Designing a minibinder against a bacterial phosphoribosylpyrophosphate synthetase

A proline sits on a loop at this site on bacterial phosphoribosylpyrophosphate synthetase, in a stretch that also holds a tyrosine. Strands, a short helix and a charged loop complete the surface. All structures and binding outcomes here come from computation, and none has been measured.

Target sequence: MEKETLAQTVERLTAAGYTEDYRAEREGLRAVKAGCVHAPEDLFIEEVARFEGASDPDEQAAVFALRCVHGARGTWTVAYGPAIDPLDAEMAQRLRDRRPERQSLEPSSPT

Starting binder, 78 residues: DDEDDEGNFNLVLDIINFTKNSWAIAFPGSPEVREVLRDLEAFLASGDISLEELRRYWRRLIRRLNRIYRRLKRRRRQ

In silico complex, binder last:
Amino acid sequence: MEKETLAQTVERLTAAGYTEDYRAEREGLRAVKAGCVHAPEDLFIEEVARFEGASDPDEQAAVFALRCVHGARGTWTVAYGPAIDPLDAEMAQRLRDRRPERQSLEPSSPT
Amino acid sequence: DDEDDEGNFNLVLDIINFTKNSWAIAFPGSPEVREVLRDLEAFLASGDISLEELRRYWRRLIRRLNRIYRRLKRRRRQ
Repeated sequence: MEKETLAQTVERLTAAGYTEDYRAEREGLRAVKAGCVHAPEDLFIEEVARFEGASDPDEQAAVFALRCVHGARGTWTVAYGPAIDPLDAEMAQRLRDRRPERQSLEPSSPT
Repeated sequence: DDEDDEGNFNLVLDIINFTKNSWAIAFPGSPEVREVLRDLEAFLASGDISLEELRRYWRRLIRRLNRIYRRLKRRRRQ
């Protein structure tokens, strides 16, 4: 099978370690399980899966596999269609897309 | 710096193309939607688009499409 459903994609990503659940808010993407909000510039896209109209249970959608510089990995599901939330649209464009670029990271400085 | 802009440019472009396809599927017979999508294709084909220009276009596109959506929703309620 060359194409996964949305649910299968989320299950695969969760099994791969993308266990956080991200949601857009005015100030950034909320890590729902951890209870904190990340600036979109601190989130890296590692995979994007797109689901076109007729294949979604109700709507067209995209699933983002995101990694935070602070270690949290999770998924963010965006409903794409005529009623797209402008907040989702704004946040999506601000994510950092460094697929498959390796980031030169130094150990975190203690604060 | 420029490498971050290049990655973000490709992201925004992907989002715009996905949105274009979504609207074409949702409103295939709407003259207003066809006009917007035609203008979008012309903009994307122009070349040498900066990240700032693409982000500005995206914001204008969403505003324009939202206005069309509200008109279409209002007419169908009649």

The binder meets the target mainly through helices 1 and 3. Each candidate is made from, and compared with, the best design so far, called the parent sequence. Target residues are labelled as such; all other residues, and all substitutions, belong to the binder.

1. What does p.Phe18Asp + p.Asn21Leu do in helix 1? It underperforms in silico, and its placement on the target is uncertain. Phe18 lies against target Arg50, Ala61 and Tyr80, whereas Asn21 has no stable partner. Losing the aromatic ring is a plausible cause, though the two substitutions are not separated.

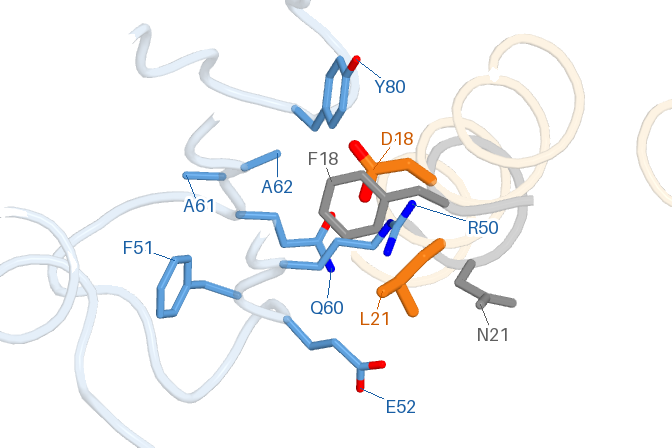
Substitutions p.Phe18Asp + p.Asn21Leu overlaid on the parent pose near target Arg50 and Tyr80, with old side chains gray, new ones orange and target residues blue. Only one of the repeated predictions is pictured each time, with dashes for its possible hydrogen bonds; the description keeps to bonds found in a majority of the models.

2. How does p.Trp58Tyr fare in helix 3? This candidate outperforms the start in silico and becomes the parent sequence. Tyrosine keeps tryptophan's packing against target Ala89 and Gln93 but lacks its hydrogen bond to the target Ala89 backbone. The smaller ring may fit better; the contacts alone do not explain the gain.

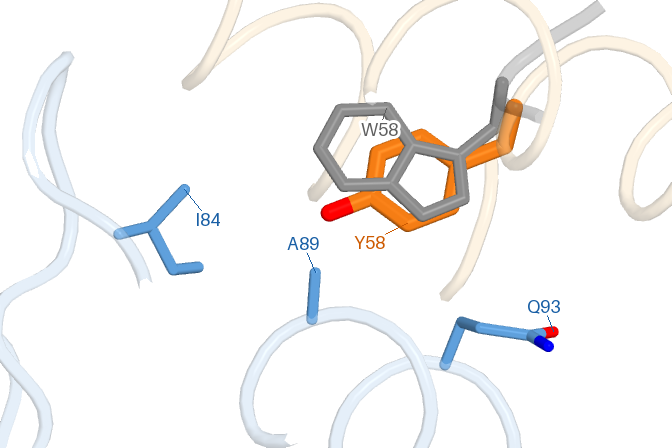
Substitution p.Trp58Tyr beside target Ile84, Ala89 and Gln93.

3. What follows from p.Ile15Pro, midway along helix 1? The candidate underperforms badly in silico, with no reliable binding arrangement. Ile15 nestles against target Tyr80, Ala92 and Gln93. Proline offers less reach and lacks the backbone amide hydrogen a helix needs, so it probably disturbs both packing and fold.

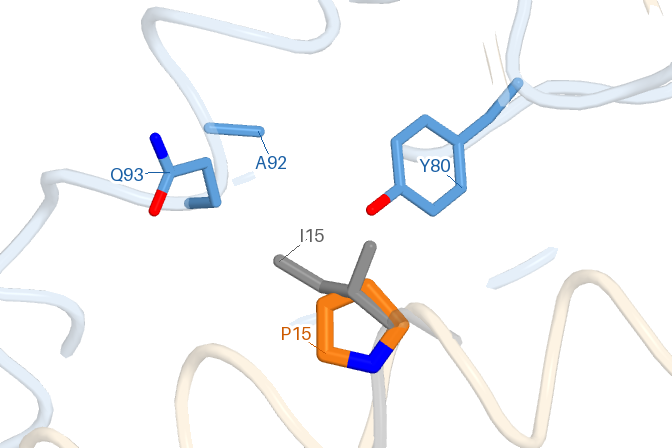
Substitution p.Ile15Pro overlaid on the parent pose near target Tyr80, Ala92 and Gln93.

4. And p.Phe27Gly, in the loop after helix 1? It underperforms by a wide margin in silico and cannot be placed with confidence. Phe27 rests on target Pro82, a favorable pairing of aromatic and proline rings. Glycine removes that surface and probably loosens the loop.

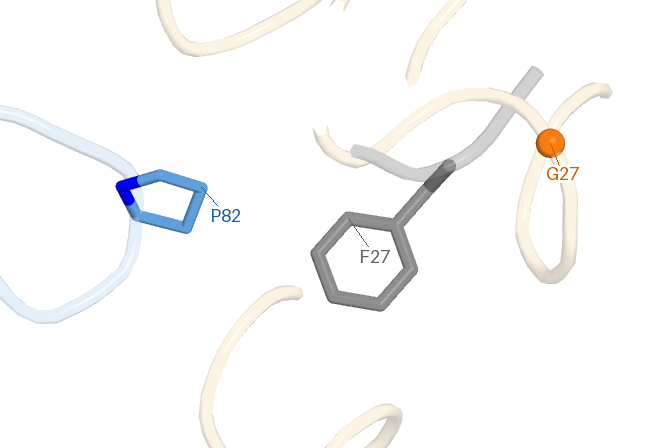
Substitution p.Phe27Gly overlaid on the parent pose beside target Pro82.

5. What comes of p.Phe18Trp in helix 1? It outperforms the parent sequence in silico and is carried forward. Tryptophan retains phenylalanine's contacts with target Arg50 and Tyr80 and also reaches target Val48. Its broader ring seems to cover these strands more fully.

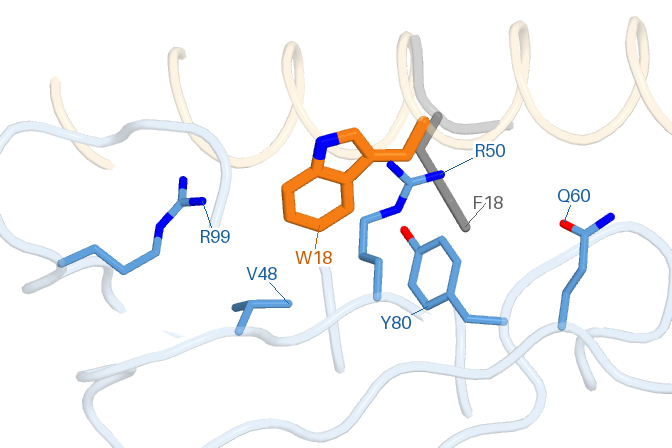
Substitution p.Phe18Trp among target Val48, Arg50 and Tyr80.

6. How does helix 1 respond to p.Asp4Trp + p.Leu11Arg? In silico the pair underperforms severely, leaving the pose unresolved. Asp4 forms salt bridges with target Arg96 and Arg98, while Leu11 touches target Ile45, Leu95 and Asp97. Removing the acid or putting charge on a largely nonpolar patch could each be costly.

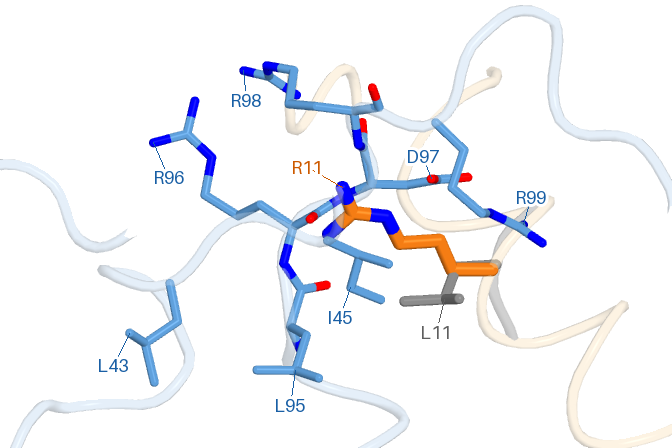
Substitution p.Leu11Arg overlaid on the parent pose near target Ile45, Leu95 and Asp97.

7. What about p.Asn8Gly + p.Trp23Glu + p.Tyr69Phe, across both helices? The trio greatly underperforms in silico and yields no dependable pose. In the parent sequence, Asn8 grazes target residues 95–97 and Trp23 leans on target Pro82. Tyr69 contacts target Pro82 and Ala83 and hydrogen-bonds to target Asp58. Lost ring packing, a lost hydroxyl and a more flexible helix may all contribute.

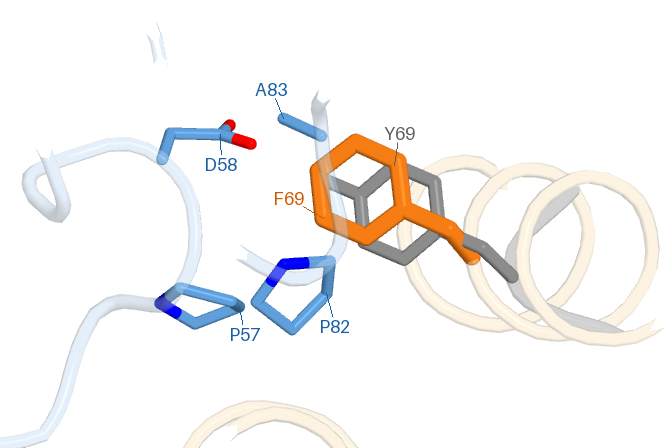
Substitution p.Tyr69Phe overlaid on the parent pose near target Asp58, Pro82 and Ala83.

8. Where does p.Ile25Arg + p.Tyr58Phe lead? It roughly matches the parent sequence in silico and is not kept. At the end of helix 1, Arg25 turns a glancing contact with target Glu52 into a salt bridge. Phe58 packs against target Ala89 and Gln93 as tyrosine does. An exposed salt bridge may add little because water competes for both charges.

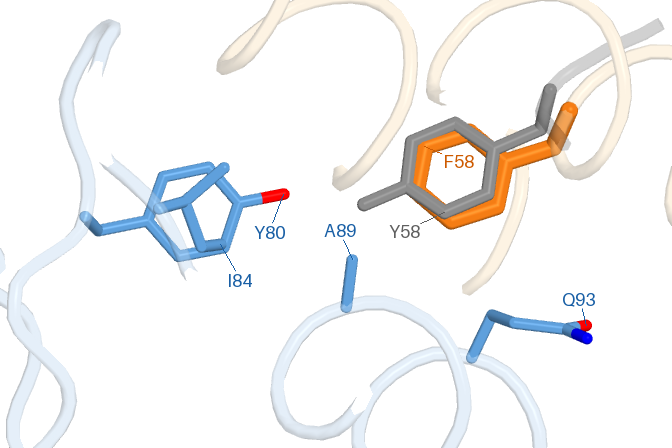
Substitution p.Tyr58Phe beside target Tyr80, Ala89 and Gln93.

9. What is the effect of p.Thr19Ile + p.Trp23Phe in helix 1? Outperforming in silico, this candidate takes over as the parent sequence. Ile19 brushes target Ile84 as well as target Tyr80, which threonine also skims, and Phe23 preserves the packing on target Pro82. Tyr58 gains a hydrogen bond to the target Ala89 backbone. A snugger nonpolar fit is plausible, but neither substitution can be credited alone.

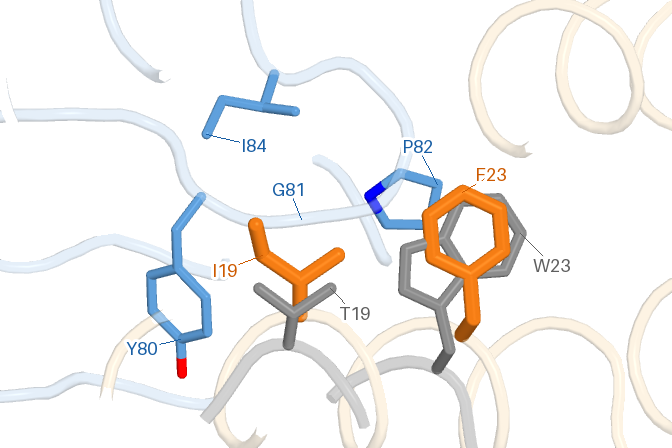
Substitutions p.Thr19Ile + p.Trp23Phe near target Tyr80, Pro82 and Ile84.

10. How does p.Gly7Arg perform, early in helix 1? It is about level in silico, so the parent sequence stays. Gly7 skims target Asp97 and Arg102, whereas arginine brings positive charge near target Arg98. That repulsion may offset gains elsewhere, including hydrogen bonds from Asn66 to the target Ile84 backbone and from Tyr69 to target Asp58.

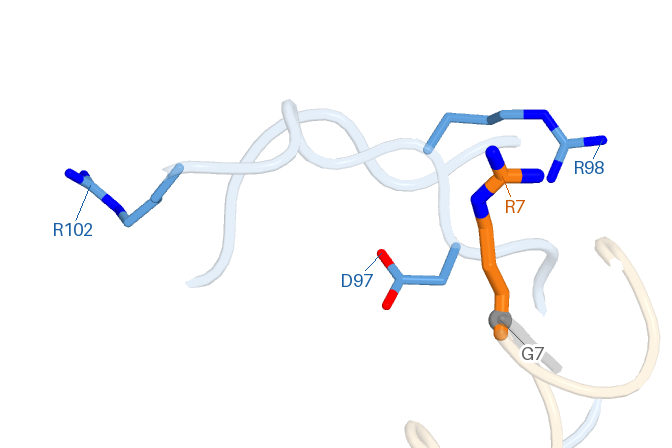
Substitution p.Gly7Arg near target Asp97, Arg98 and Arg102.

11. What happens with p.Ile15Phe in helix 1? Performance in silico is essentially unchanged, and isoleucine stays. Phenylalanine keeps the contacts with target Ala92 and Gln93, adds target Phe64 and Tyr80, and makes a backbone hydrogen bond to the latter. However, Leu11 loses target Leu95 and Val12 loses target Gln93, suggesting that the bulkier ring trades some contacts for others.

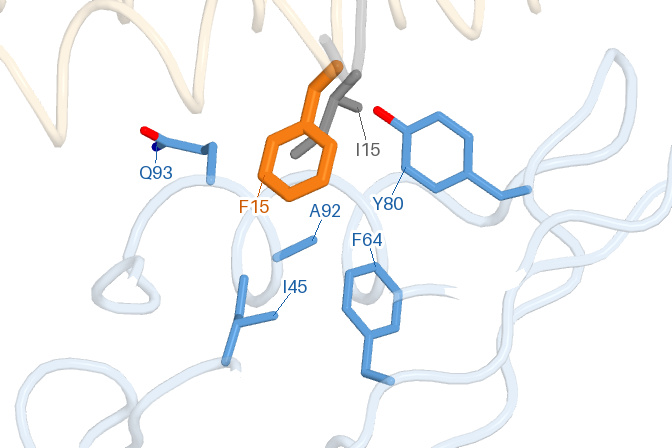
Substitution p.Ile15Phe among target Phe64, Tyr80, Ala92 and Gln93.

12. What does p.Trp18Met + p.Ile25Lys bring to helix 1? The two together tie approximately with the parent sequence in silico and are set aside. Met18 holds target Arg50 and Tyr80 but gives up target Val48. Lys25 lightly touches target Glu52 in addition to target Gln60. Position 18 apparently accepts a flexible hydrophobic chain, at least in this pairing.

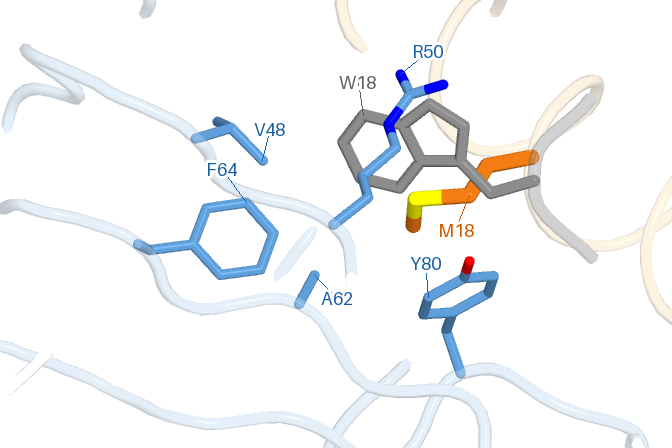
Substitution p.Trp18Met among target Val48, Arg50 and Tyr80.

13. And p.Ala26Val, at the end of helix 1? It underperforms sharply in silico, and no trustworthy pose emerges. Ala26 sits against target Pro57. Valine's branched side chain may be too wide for that gap, and it also favors helices less than alanine does.

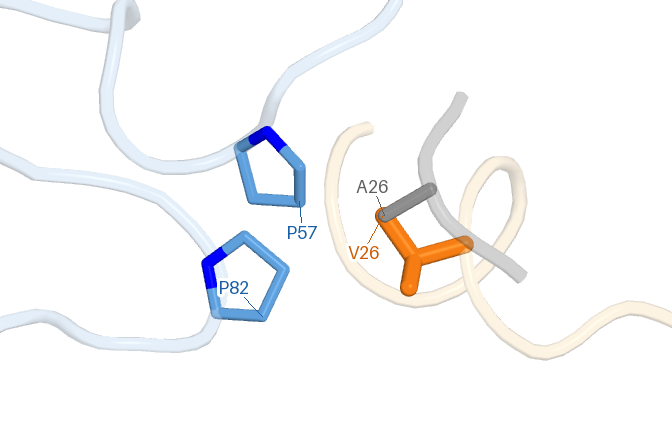
Substitution p.Ala26Val overlaid on the parent pose near target Pro57 and Pro82.

14. How does p.Ile25Asn + p.Arg55Thr turn out? The combination underperforms in silico. From helix 3, Arg55 lies along target Gln93 and hydrogen-bonds to both its side chain and its backbone; the shorter threonine hardly reaches it. Asn25 loses only a faint contact with target Gln60, so the missing arginine is the likelier cause.

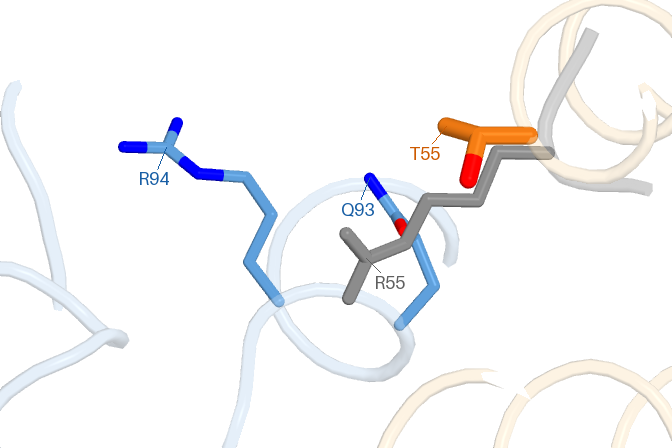
Substitution p.Arg55Thr beside target Gln93 and Arg94.

15. What results from p.Ser22Gly + p.Tyr58Gln, one in each helix? This candidate underperforms heavily in silico. Gly22 loses serine's hydrogen bond to target Gln60 and its close packing on target Gly81. Gln58 still meets target Gln93 but loses both the packing and the hydrogen bond at target Ala89. Arg55 also drops a hydrogen bond to target Gln93, so both helices appear less well anchored.

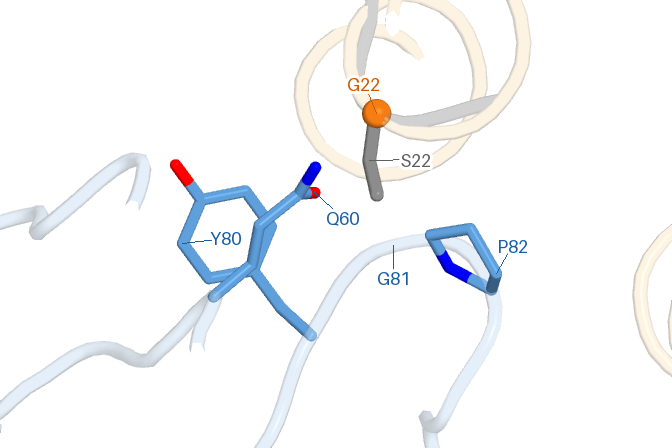
Substitution p.Ser22Gly near target Gln60, Gly81 and Pro82.

16. What of p.Ser22Gly + p.Ile25Lys + p.Tyr69Lys? In silico, it underperforms the parent sequence. Gly22 again forfeits the bond to target Gln60, while Lys25 settles against target Pro57. Lys69 still touches target Pro82 and hydrogen-bonds to its backbone, but loses tyrosine's contact with target Ala83. The new contacts seem not to repay the losses.

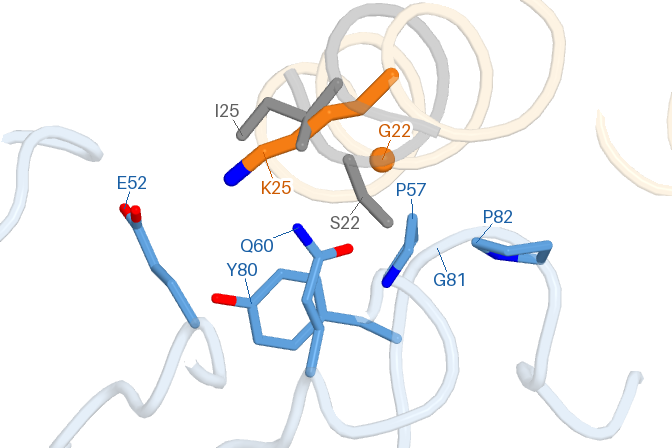
Substitutions p.Ser22Gly + p.Ile25Lys near target Pro57, Gln60 and Gly81.

17. How does p.Asp4Glu + p.Asn8Asp + p.Lys73Arg compare? It outperforms in silico and replaces the parent sequence. In helix 1, the longer Glu4 keeps the salt bridge to target Arg96 and adds packing, a salt bridge and a backbone hydrogen bond with target Arg98. Asp8, where asparagine only grazes the loop, pairs with target Arg98 and hydrogen-bonds to the target Asp97 backbone. Position 73 has no stable target contact either way, so charge matching is the likely, though unisolated, explanation.

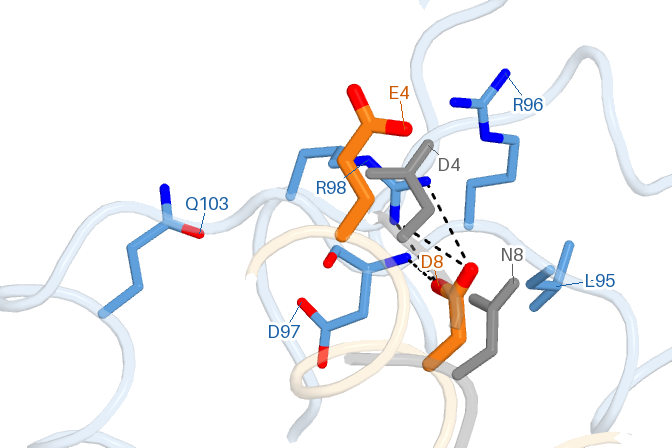
Substitutions p.Asp4Glu + p.Asn8Asp beside target Arg96, Asp97 and Arg98.

18. What does p.Gly7Arg + p.Ser22Gly + p.Tyr58Phe deliver? The set underperforms in silico. Arg7 gains a hydrogen bond to the target Asp97 backbone, but Asp8 loses its own, and Glu4 loosens its hold on target Arg98. Gly22 bonds to target Gln60 through its backbone yet no longer packs against target Gly81. Phe58 lacks the hydroxyl that bonds to target Ala89. Several small losses may add up.

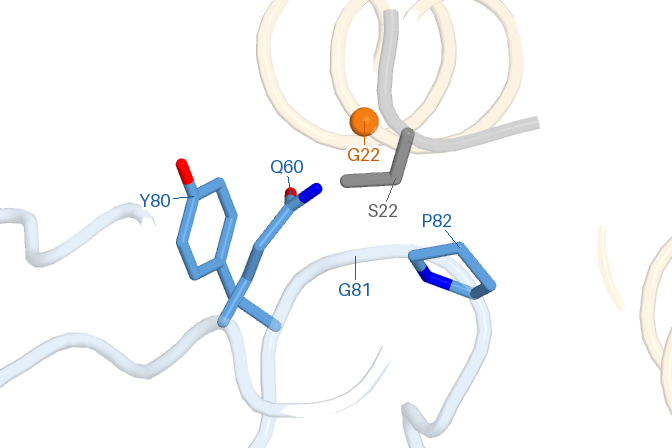
Substitution p.Ser22Gly beside target Gln60, Tyr80 and Gly81.

19. How does p.Ile19Gly + p.Ala26Glu + p.Ile62Glu fare across the two helices? It underperforms drastically in silico, with its position on the target left uncertain. Ile19, Ala26 and Ile62 rest against target Ile84, Pro57 and Ala89, respectively. Deleting one side chain and putting acids at the other two positions probably spoils this nonpolar packing, though their shares are unknown.

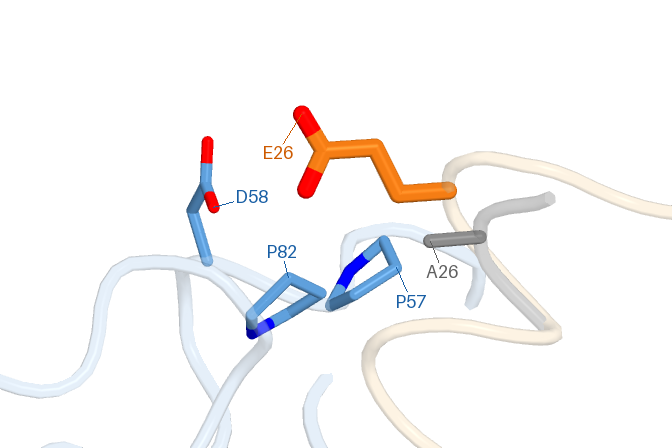
Substitution p.Ala26Glu overlaid on the parent pose near target Pro57, Asp58 and Pro82.

Candidate 17 is the best design overall. It far outperforms the start in silico, has a confidently predicted interface, and carries p.Asp4Glu + p.Asn8Asp + p.Phe18Trp + p.Thr19Ile + p.Trp23Phe + p.Trp58Tyr + p.Lys73Arg.

Final binder: DDEEDEGDFNLVLDIINWIKNSFAIAFPGSPEVREVLRDLEAFLASGDISLEELRRYYRRLIRRLNRIYRRLRRRRRQ

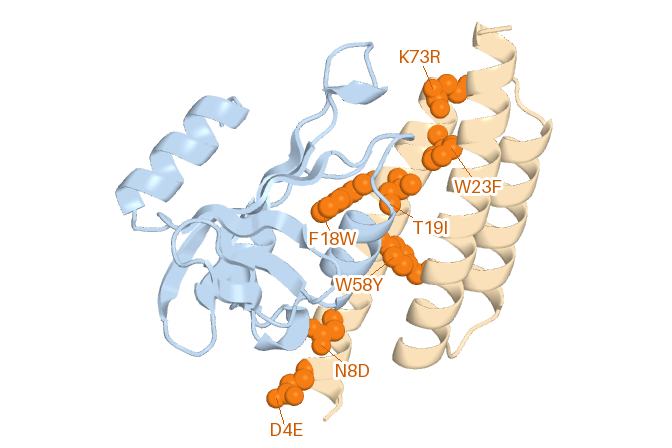
The final complex, with the target pale blue, the binder pale orange and side chains that differ from the start as orange spheres.

For this target, the predictions favor a hydrophobic face on helix 1: Leu11 against target Ile45 and Leu95, isoleucine or phenylalanine at 15 against target Ala92 and Gln93, a large side chain such as Trp18 over target Val48, Arg50 and Tyr80, and Ile19 beside target Ile84. Aromatic rings at 23, 27 and 69 gather around target Pro82, while a small Ala26 meets target Pro57. In helix 3, the preferred design sets Arg55, Tyr58 and Ile62 along target Ala89 and Gln93, with Arg59 pairing with target Glu90. Acids at 4 and 8 complement target Arg96 and Arg98, and Ser22 bonds to target Gln60.

The predictions argue against proline at 15, valine at 26 and glycine at 27. On the weaker evidence of combined substitutions, they also disfavor glycine at 22, a short side chain at 55, glutamine at 58 and charged residues at the nonpolar contacts.